# Mutations in a minibinder against L-threonylcarbamoyladenylate synthase

The surface covered by the binder on L-threonylcarbamoyladenylate synthase from Williamsoniiplasma consisted of β-strands and nearby loops, where exposed isoleucines and valines lay among polar and charged residues. The 86-residue minibinder met it with helices 3 and 4. All structures and binding outcomes here were computed, not measured.

Target sequence: MLTKEQIAKAVANLKDNKIIILPTDTIYGLSSIVNITNKIRINELKKADKNKELITLFSKYKQLKNVVKIDKEIKKFIKTHQNTTIILKTQNGTIALRRPKRKDLNKIINQVGLIYSTSVNTHGAAPLFSQFELKTFHKTVNLYFDREYNATPSRIFDWENKVWVR

Starting binder: SLAEVHRAVYERLSRILREGQLESVDDLNRAIERFRREGASPEEIREAKKAYVKALVLGWLDGDIDSETFHRLYRRMEALFKRLMG

Predicted complex (target, then binder):
Amino acid sequence: MLTKEQIAKAVANLKDNKIIILPTDTIYGLSSIVNITNKIRINELKKADKNKELITLFSKYKQLKNVVKIDKEIKKFIKTHQNTTIILKTQNGTIALRRPKRKDLNKIINQVGLIYSTSVNTHGAAPLFSQFELKTFHKTVNLYFDREYNATPSRIFDWENKVWVR
Amino acid sequence: SLAEVHRAVYERLSRILREGQLESVDDLNRAIERFRREGASPEEIREAKKAYVKALVLGWLDGDIDSETFHRLYRRMEALFKRLMG
């Protein structure tokens, strides 16, 4: 669990439109407030294609109000499926969403709104998980660390087609 | 046919098919063309759609396919399988 001080600093940096490293349910993630500029900035840090899609984390359904319709069946699915990214159609495209189970991460998301999350690595390399590797990933990217996490990546379910992608 | 599918999607689809769902991309193509002419089993259609969805979504999330290309191919895939099921 992140401390209250770490949560407050993470919230402040995210509100200041900075990219930071946060623990998630599975591994550490590069995170920022959701906008097109930050997607590009994160992908540039990873040496990935600028338009590579990132998973969006949310904590409360109201945060999705102007992004994607979440009906009763989708809410039930998210509630009953841990560590699962759901692929949903939006008005203008498609979104990859996950609701983390971590209470500390949810406190951050509650205060800042939707955040991107992607593995801490250059594109094509294995994700970093040790404190030293994470801290030295990039000089301008602050790490908020509680312990090492090296769990399996999230499952992925395509809601529209009812297919488990992985 | 799969010639209309983005190169990255085709490559991922080939790997998925070889790993045990269908024998090859050519088998998938033949099943789709046969369905257009005479009909395929519901199981064949279901497995073909599953393979396409996996290839498109993983290609998109791994950055092999940008979002504009993904949306175009995803809609094309949906239209194709709607006709095949329909």
């Amino acid at each position: 669990m992140l401390t209250k001080e770490q949560i407050a600093k993470a919230v402040a940096n995210l509100k200041d439109n900075k990219i930071i490293i946060l623990p998630t349910d599975t591994i550490y993630g590069l995170s920022s407030i959701v906008n097109i500029t930050n997607k590009i900035r994160i992908n540039e840090l990873k040496k990935a294609d600028k338009n590579k899609e990132l998973i969006t984390l949310f904590s409360k359904y109201k945060q999705l109000k102007n992004v994607v319709k979440i009906d009763k069946e989708i809410k039930k699915f998210i509630k009953t499926h841990q560590n699962t990214t759901i692929i949903l159609k939006t008005q203008n495209g498609t979104i990859a969403l996950r609701r983390p189970k971590r209470k500390d991460l949810n406190k951050i998301i509650n205060q800042v709104g939707l955040i991107y999350s992607t593995s801490v690595n250059t594109h094509g390399a294995a994700p970093l998980f040790s404190q030293f590797e994470l801290k030295t990933f990039h000089k301008t990217v602050n790490l908020y660390f509680d312990r090492e996490y090296n769990a399996t990546p999230s499952r992925i379910f395509d809601w529209e087609n009812k297919v488990w992608v992985r | 046919s799969l010639a209309e599918v983005h190169r990255a999607v085709y490559e991922r689809l080939s790997r998925i098919l070889r790993e045990g769902q269908l024998e090859s991309v050519d088998d998938l193509n033949r099943a789709i063309e046969r369905f257009r002419r005479e009909g395929a089993s519901p199981e064949e259609i279901r497995e073909a759609k599953k393979a396409y969805v996996k290839a498109l979504v993983l290609g998109w999330l791994d950055g092999d396919i940008d979002s504009e290309t993904f949306h175009r191919l995803y809609r094309r895939m949906e239209a194709l399988f709607k006709r095949l099921m329909g």

Each design was made from, and compared with, the best binder so far, called the reference. Mutations were carried forward only where stated.

## K54L

Binder K54, in helix 3, lay against target V163 and V165. Variant K54L was predicted to be strongly affinity-lowering. Leucine kept V165 but lost V163, while binder W60 gained target A96. A branched side chain may have fitted this site less well than the flexible stem of lysine.

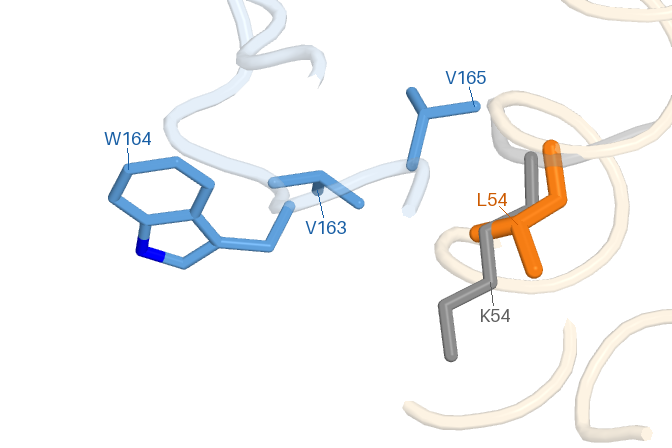
K54L beside target V163, W164 and V165, with the old side chain in gray, the new one in orange and target residues in blue. These views use one predicted model apiece and draw its polar contacts as dashes; the discussion ignores those that don't recur across predictions.

## E78Y

Binder E78, in helix 4, formed a salt bridge with target K89 but sat near the like-charged E160. For the E78Y variant, the computed strength of binding persisted. Tyrosine rested on E160, and binder K49 lost its hydrogen bond to target N161. Relief of charge repulsion may have offset the lost polar contacts.

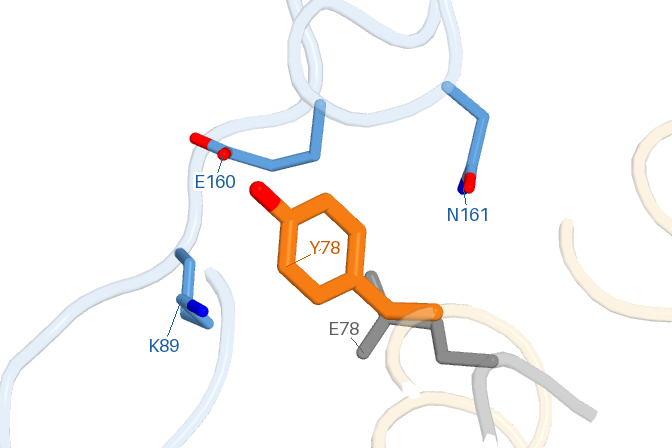
E78Y with target K89, E160 and N161.

## L58F+L61I

In helix 3, binder L58 touched target V165, while L61 touched target E53 and made a backbone hydrogen bond to K52. The modelled complex bearing L58F+L61I was likely much looser than with the reference. All these contacts survived, leaving the loss unexplained.

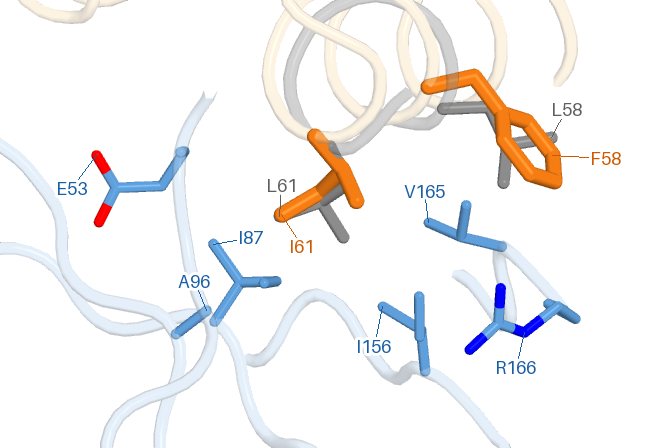
L58F+L61I with target E53, I87, A96, I156, V165 and R166.

## L58Y+Y74F

Binder L58 contacted target V165; Y74, in helix 4, lay against target K89 and D158 and hydrogen-bonded to D158 and N161. Variant L58Y+Y74F was predicted to be affinity-lowering. Y58 added target R166 and binder E78 gained a hydrogen bond to N161, but F74 touched D158 and N161 without bonding to them. The missing hydroxyl was a plausible cause, although neither mutation was tested alone.

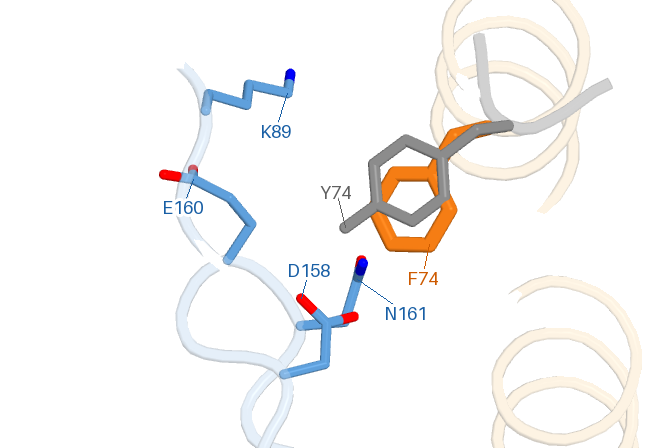
Y74F with target K89, D158, E160 and N161.

## V57K+L58Y

Binder V57, in helix 3, sat on target I87 and V165, sharing the latter with L58. For the V57K+L58Y variant, the predicted strength of binding shrank sharply. The binder could not be placed reliably. Burying a charge against nonpolar strand residues was probably costly, though the tyrosine may have contributed.

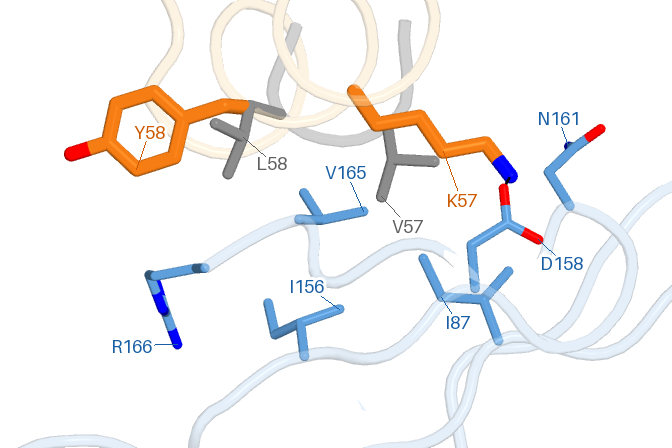
V57K+L58Y with target I87, I156, D158, N161, V165 and R166.

## K49R+K54P

In helix 3, binder K49 touched and hydrogen-bonded to target N161, and K54 contacted target V163 and V165. The modelled complex bearing K49R+K54P was likely far looser than with the reference. R49 kept only the hydrogen bond, and P54 still met both valines. Binder Y74 lost its bond to N161 and gained contact with target E160. Proline may have distorted the helix, but its effect was not isolated.

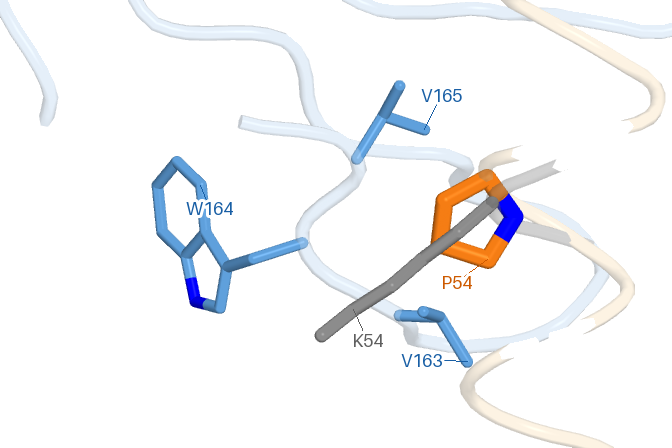
K54P with target V163, W164 and V165.

## K54F+Y74F

Binder K54 covered target V163 and V165, while Y74 touched target K89 and hydrogen-bonded to D158 and N161. Variant K54F+Y74F was predicted to be strongly affinity-lowering. No dependable bound arrangement emerged. A bulky ring at 54 may have compounded the loss of the hydroxyl at 74.

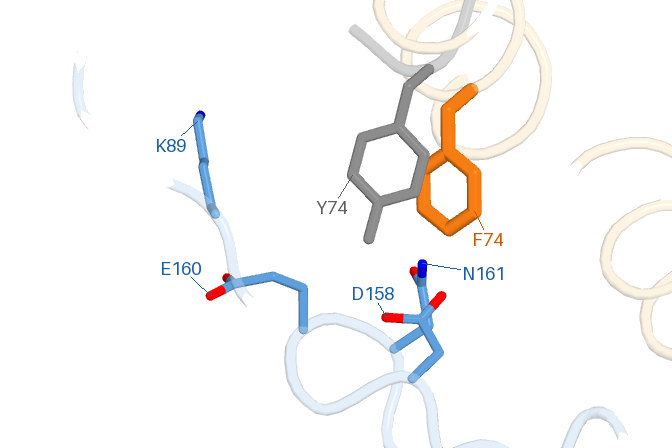
Y74F with target K89, D158, E160 and N161.

## V5I+M77Q

Binder V5, in helix 1, had no stable target contact, and M77, in helix 4, only grazed target N161. For the V5I+M77Q variant, the computed strength of binding grew, and this design became the reference. Q77 hydrogen-bonded to N161, while I5 still made no lasting contact. Pairing the two amides was the likelier source of the gain, though an indirect effect of I5 remained possible.

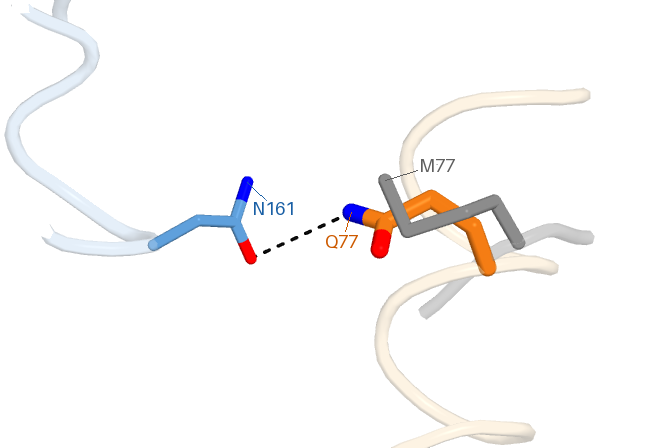
M77Q with target N161.

## K54M

In the new reference, binder K54 contacted only target V165. The modelled complex bearing K54M was likely about as tight as with the reference. Methionine retained that contact. Alongside the leucine result, obtained in an earlier background, this suggested that a long, unbranched chain mattered more than charge.

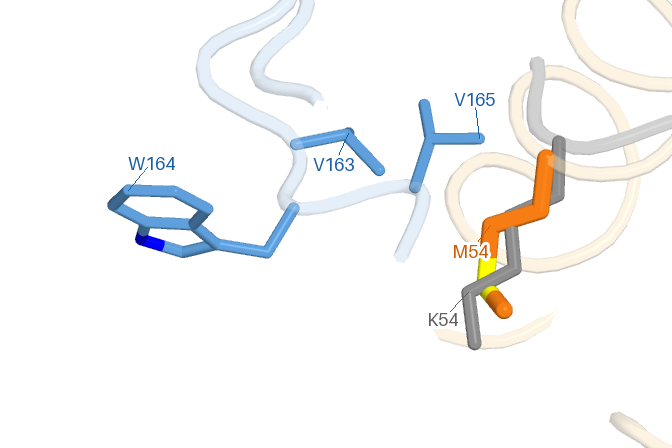
K54M with target V163, W164 and V165.

## V53Y+W60K

In helix 3, binder V53 nestled against target D158, N161 and V163, and binder W60 spanned target E53, I87, T94 and I95. Variant V53Y+W60K was predicted to be strongly affinity-lowering. The binder's position became uncertain. Tyrosine may have crowded a small site, and lysine probably could not replace the broad indole surface.

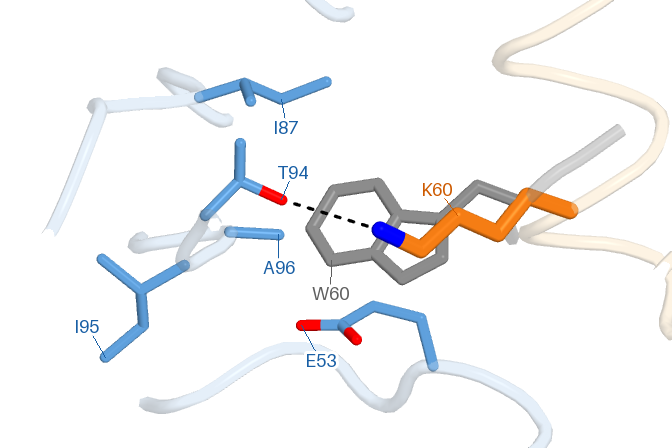
W60K with target E53, I87, T94, I95 and A96.

## H71E

Binder H71, in helix 4, rested on target G93. For the H71E variant, the predicted strength of binding grew, and the mutation joined the reference. Glutamate kept G93 and added hydrogen bonds to target T94, including its backbone. The carboxylate apparently suited the hydrogen-bond donors exposed where this loop entered a strand.

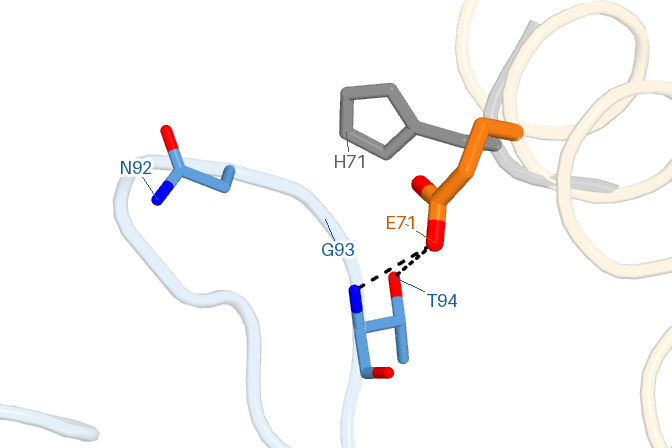
H71E with target N92, G93 and T94.

## D66S+E78D

Binder loop residue D66 brushed target N51, and E78 paired with target K89 near E160. The modelled complex bearing D66S+E78D was likely much looser than with the reference. S66 had no consistent contact, D78 lost the salt bridge and only grazed target N161, and binder K49 no longer lay against N161. Aspartate may have been too short to engage this site, though S66 could have shared responsibility.

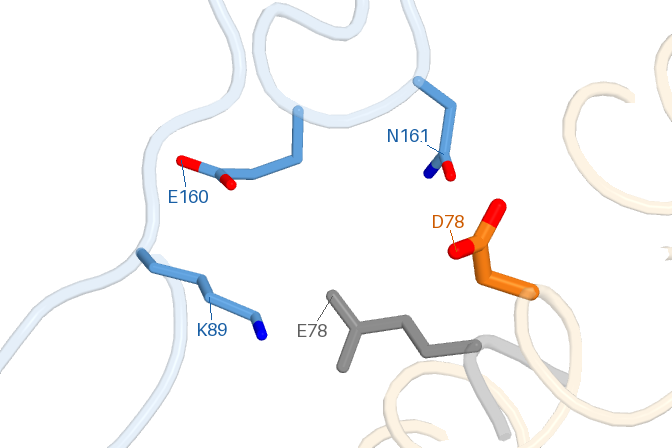
E78D with target K89, E160 and N161.

## W60L+Y74F

Binder W60 covered target E53, I87, T94 and I95, and Y74 hydrogen-bonded to target D158 and N161. Variant W60L+Y74F was predicted to be strongly affinity-lowering. L60 lost I87 and I95, while F74 touched target K89, D158, E160 and N161 without hydrogen bonds. Binder L61 gained target I156, and the K89 salt bridge moved from binder E78 to E71. These rearrangements apparently could not replace the indole and hydroxyl together.

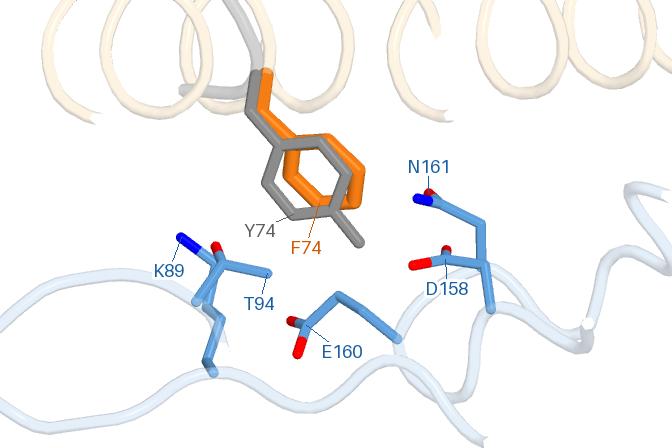
Y74F with target K89, T94, D158, E160 and N161.

## V53L+E78D

Binder V53 contacted target D158, N161 and V163, and E78 formed its salt bridge with target K89. For the V53L+E78D variant, the computed strength of binding shrank greatly. L53 kept only N161, D78 had no stable partner, and binder K49 lost its packing against N161. Leucine may have been too large and aspartate too short, but their effects were not separated.

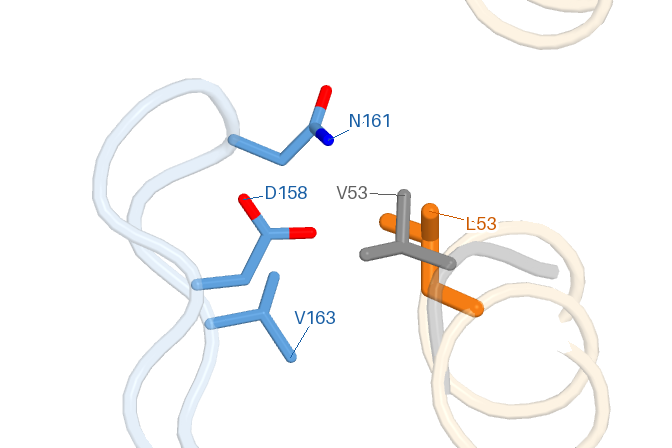
V53L with target D158, N161 and V163.

## E71D+Q77N

Binder E71 touched target G93 and hydrogen-bonded to T94, while Q77 only skimmed target N161 in this reference. The modelled complex bearing E71D+Q77N was likely no different in tightness from the reference. D71 kept G93 and a hydrogen bond to T94, though not to its backbone, and N77 made no regular contact. A shorter carboxylate seemed sufficient at 71.

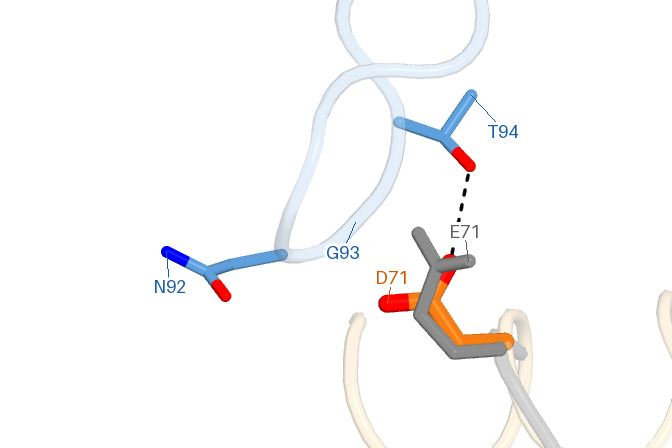
E71D with target N92, G93 and T94.

## D66E

Binder D66 made marginal contact with target N51. Variant D66E was predicted to be affinity-preserving. The longer side chain hydrogen-bonded to N51, but this bond between loops may have offered little advantage over bonding to water.

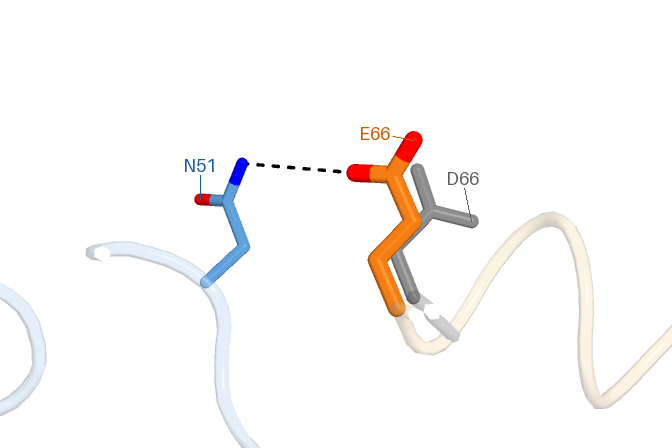
D66E with target N51.

## R75E+E78L

In helix 4, binder R75 had no stable target partner, and E78 paired with target K89 close to the acidic E160. For the R75E+E78L variant, the predicted strength of binding grew, and both mutations were kept. E75 took over the salt bridge, and L78 lay against E160. Since E78Y alone had been neutral earlier, the gain plausibly came from removing repulsion while still giving K89 a partner.

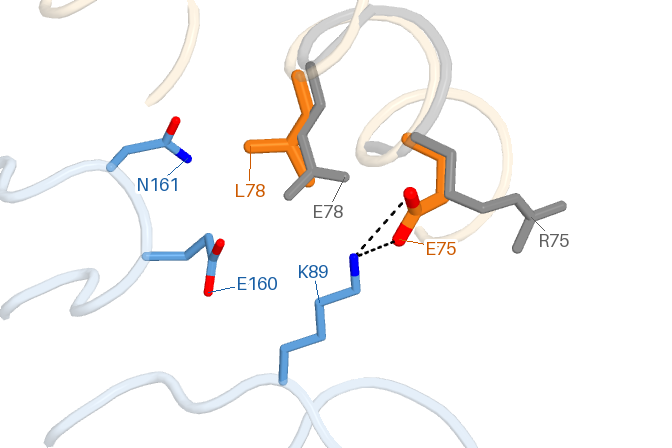
R75E+E78L with target K89, E160 and N161.

## V5I+H71E+R75E+M77Q+E78L

The best design combined these five mutations. It had a confidently modelled interface and was predicted to bind far better than the starting binder.

Final binder: SLAEIHRAVYERLSRILREGQLESVDDLNRAIERFRREGASPEEIREAKKAYVKALVLGWLDGDIDSETFERLYERQLALFKRLMG

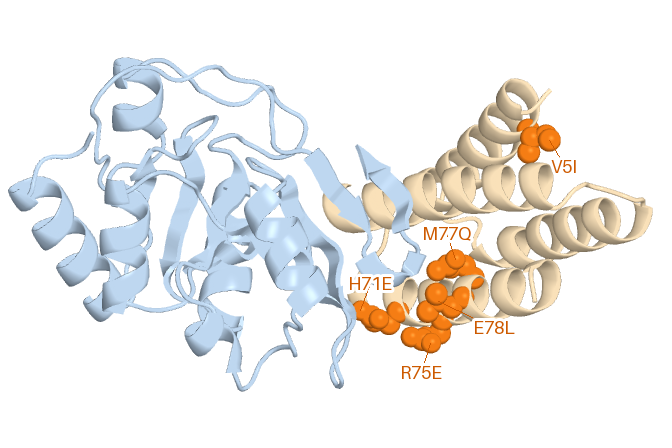
The whole final complex, with the target in pale blue, the binder in pale orange and side chains differing from the start as orange spheres.

## What the predictions favored

On binder helix 3, the predictions favored closely fitted nonpolar contacts: compact valines at 53 and 57 over target V163, I87 and V165, tryptophan at 60 across target I87, T94 and I95, leucines at 58 and 61, and an unbranched lysine or methionine at 54.

On helix 4, they favored polar partners: a carboxylate at 71 for target T94, tyrosine at 74 for target D158 and N161, and an amide at 77 near N161. An acid at 75 served target K89, with an uncharged leucine at 78 beside target E160.

Changes to avoid included larger residues at 53, lysine at 57, aromatics at 58, leucine, proline or phenylalanine at 54, replacement of W60, isoleucine at 61, loss of the Y74 hydroxyl and aspartate at 78. Except for K54L, these were tested only in pairs, so their individual predicted costs remained uncertain.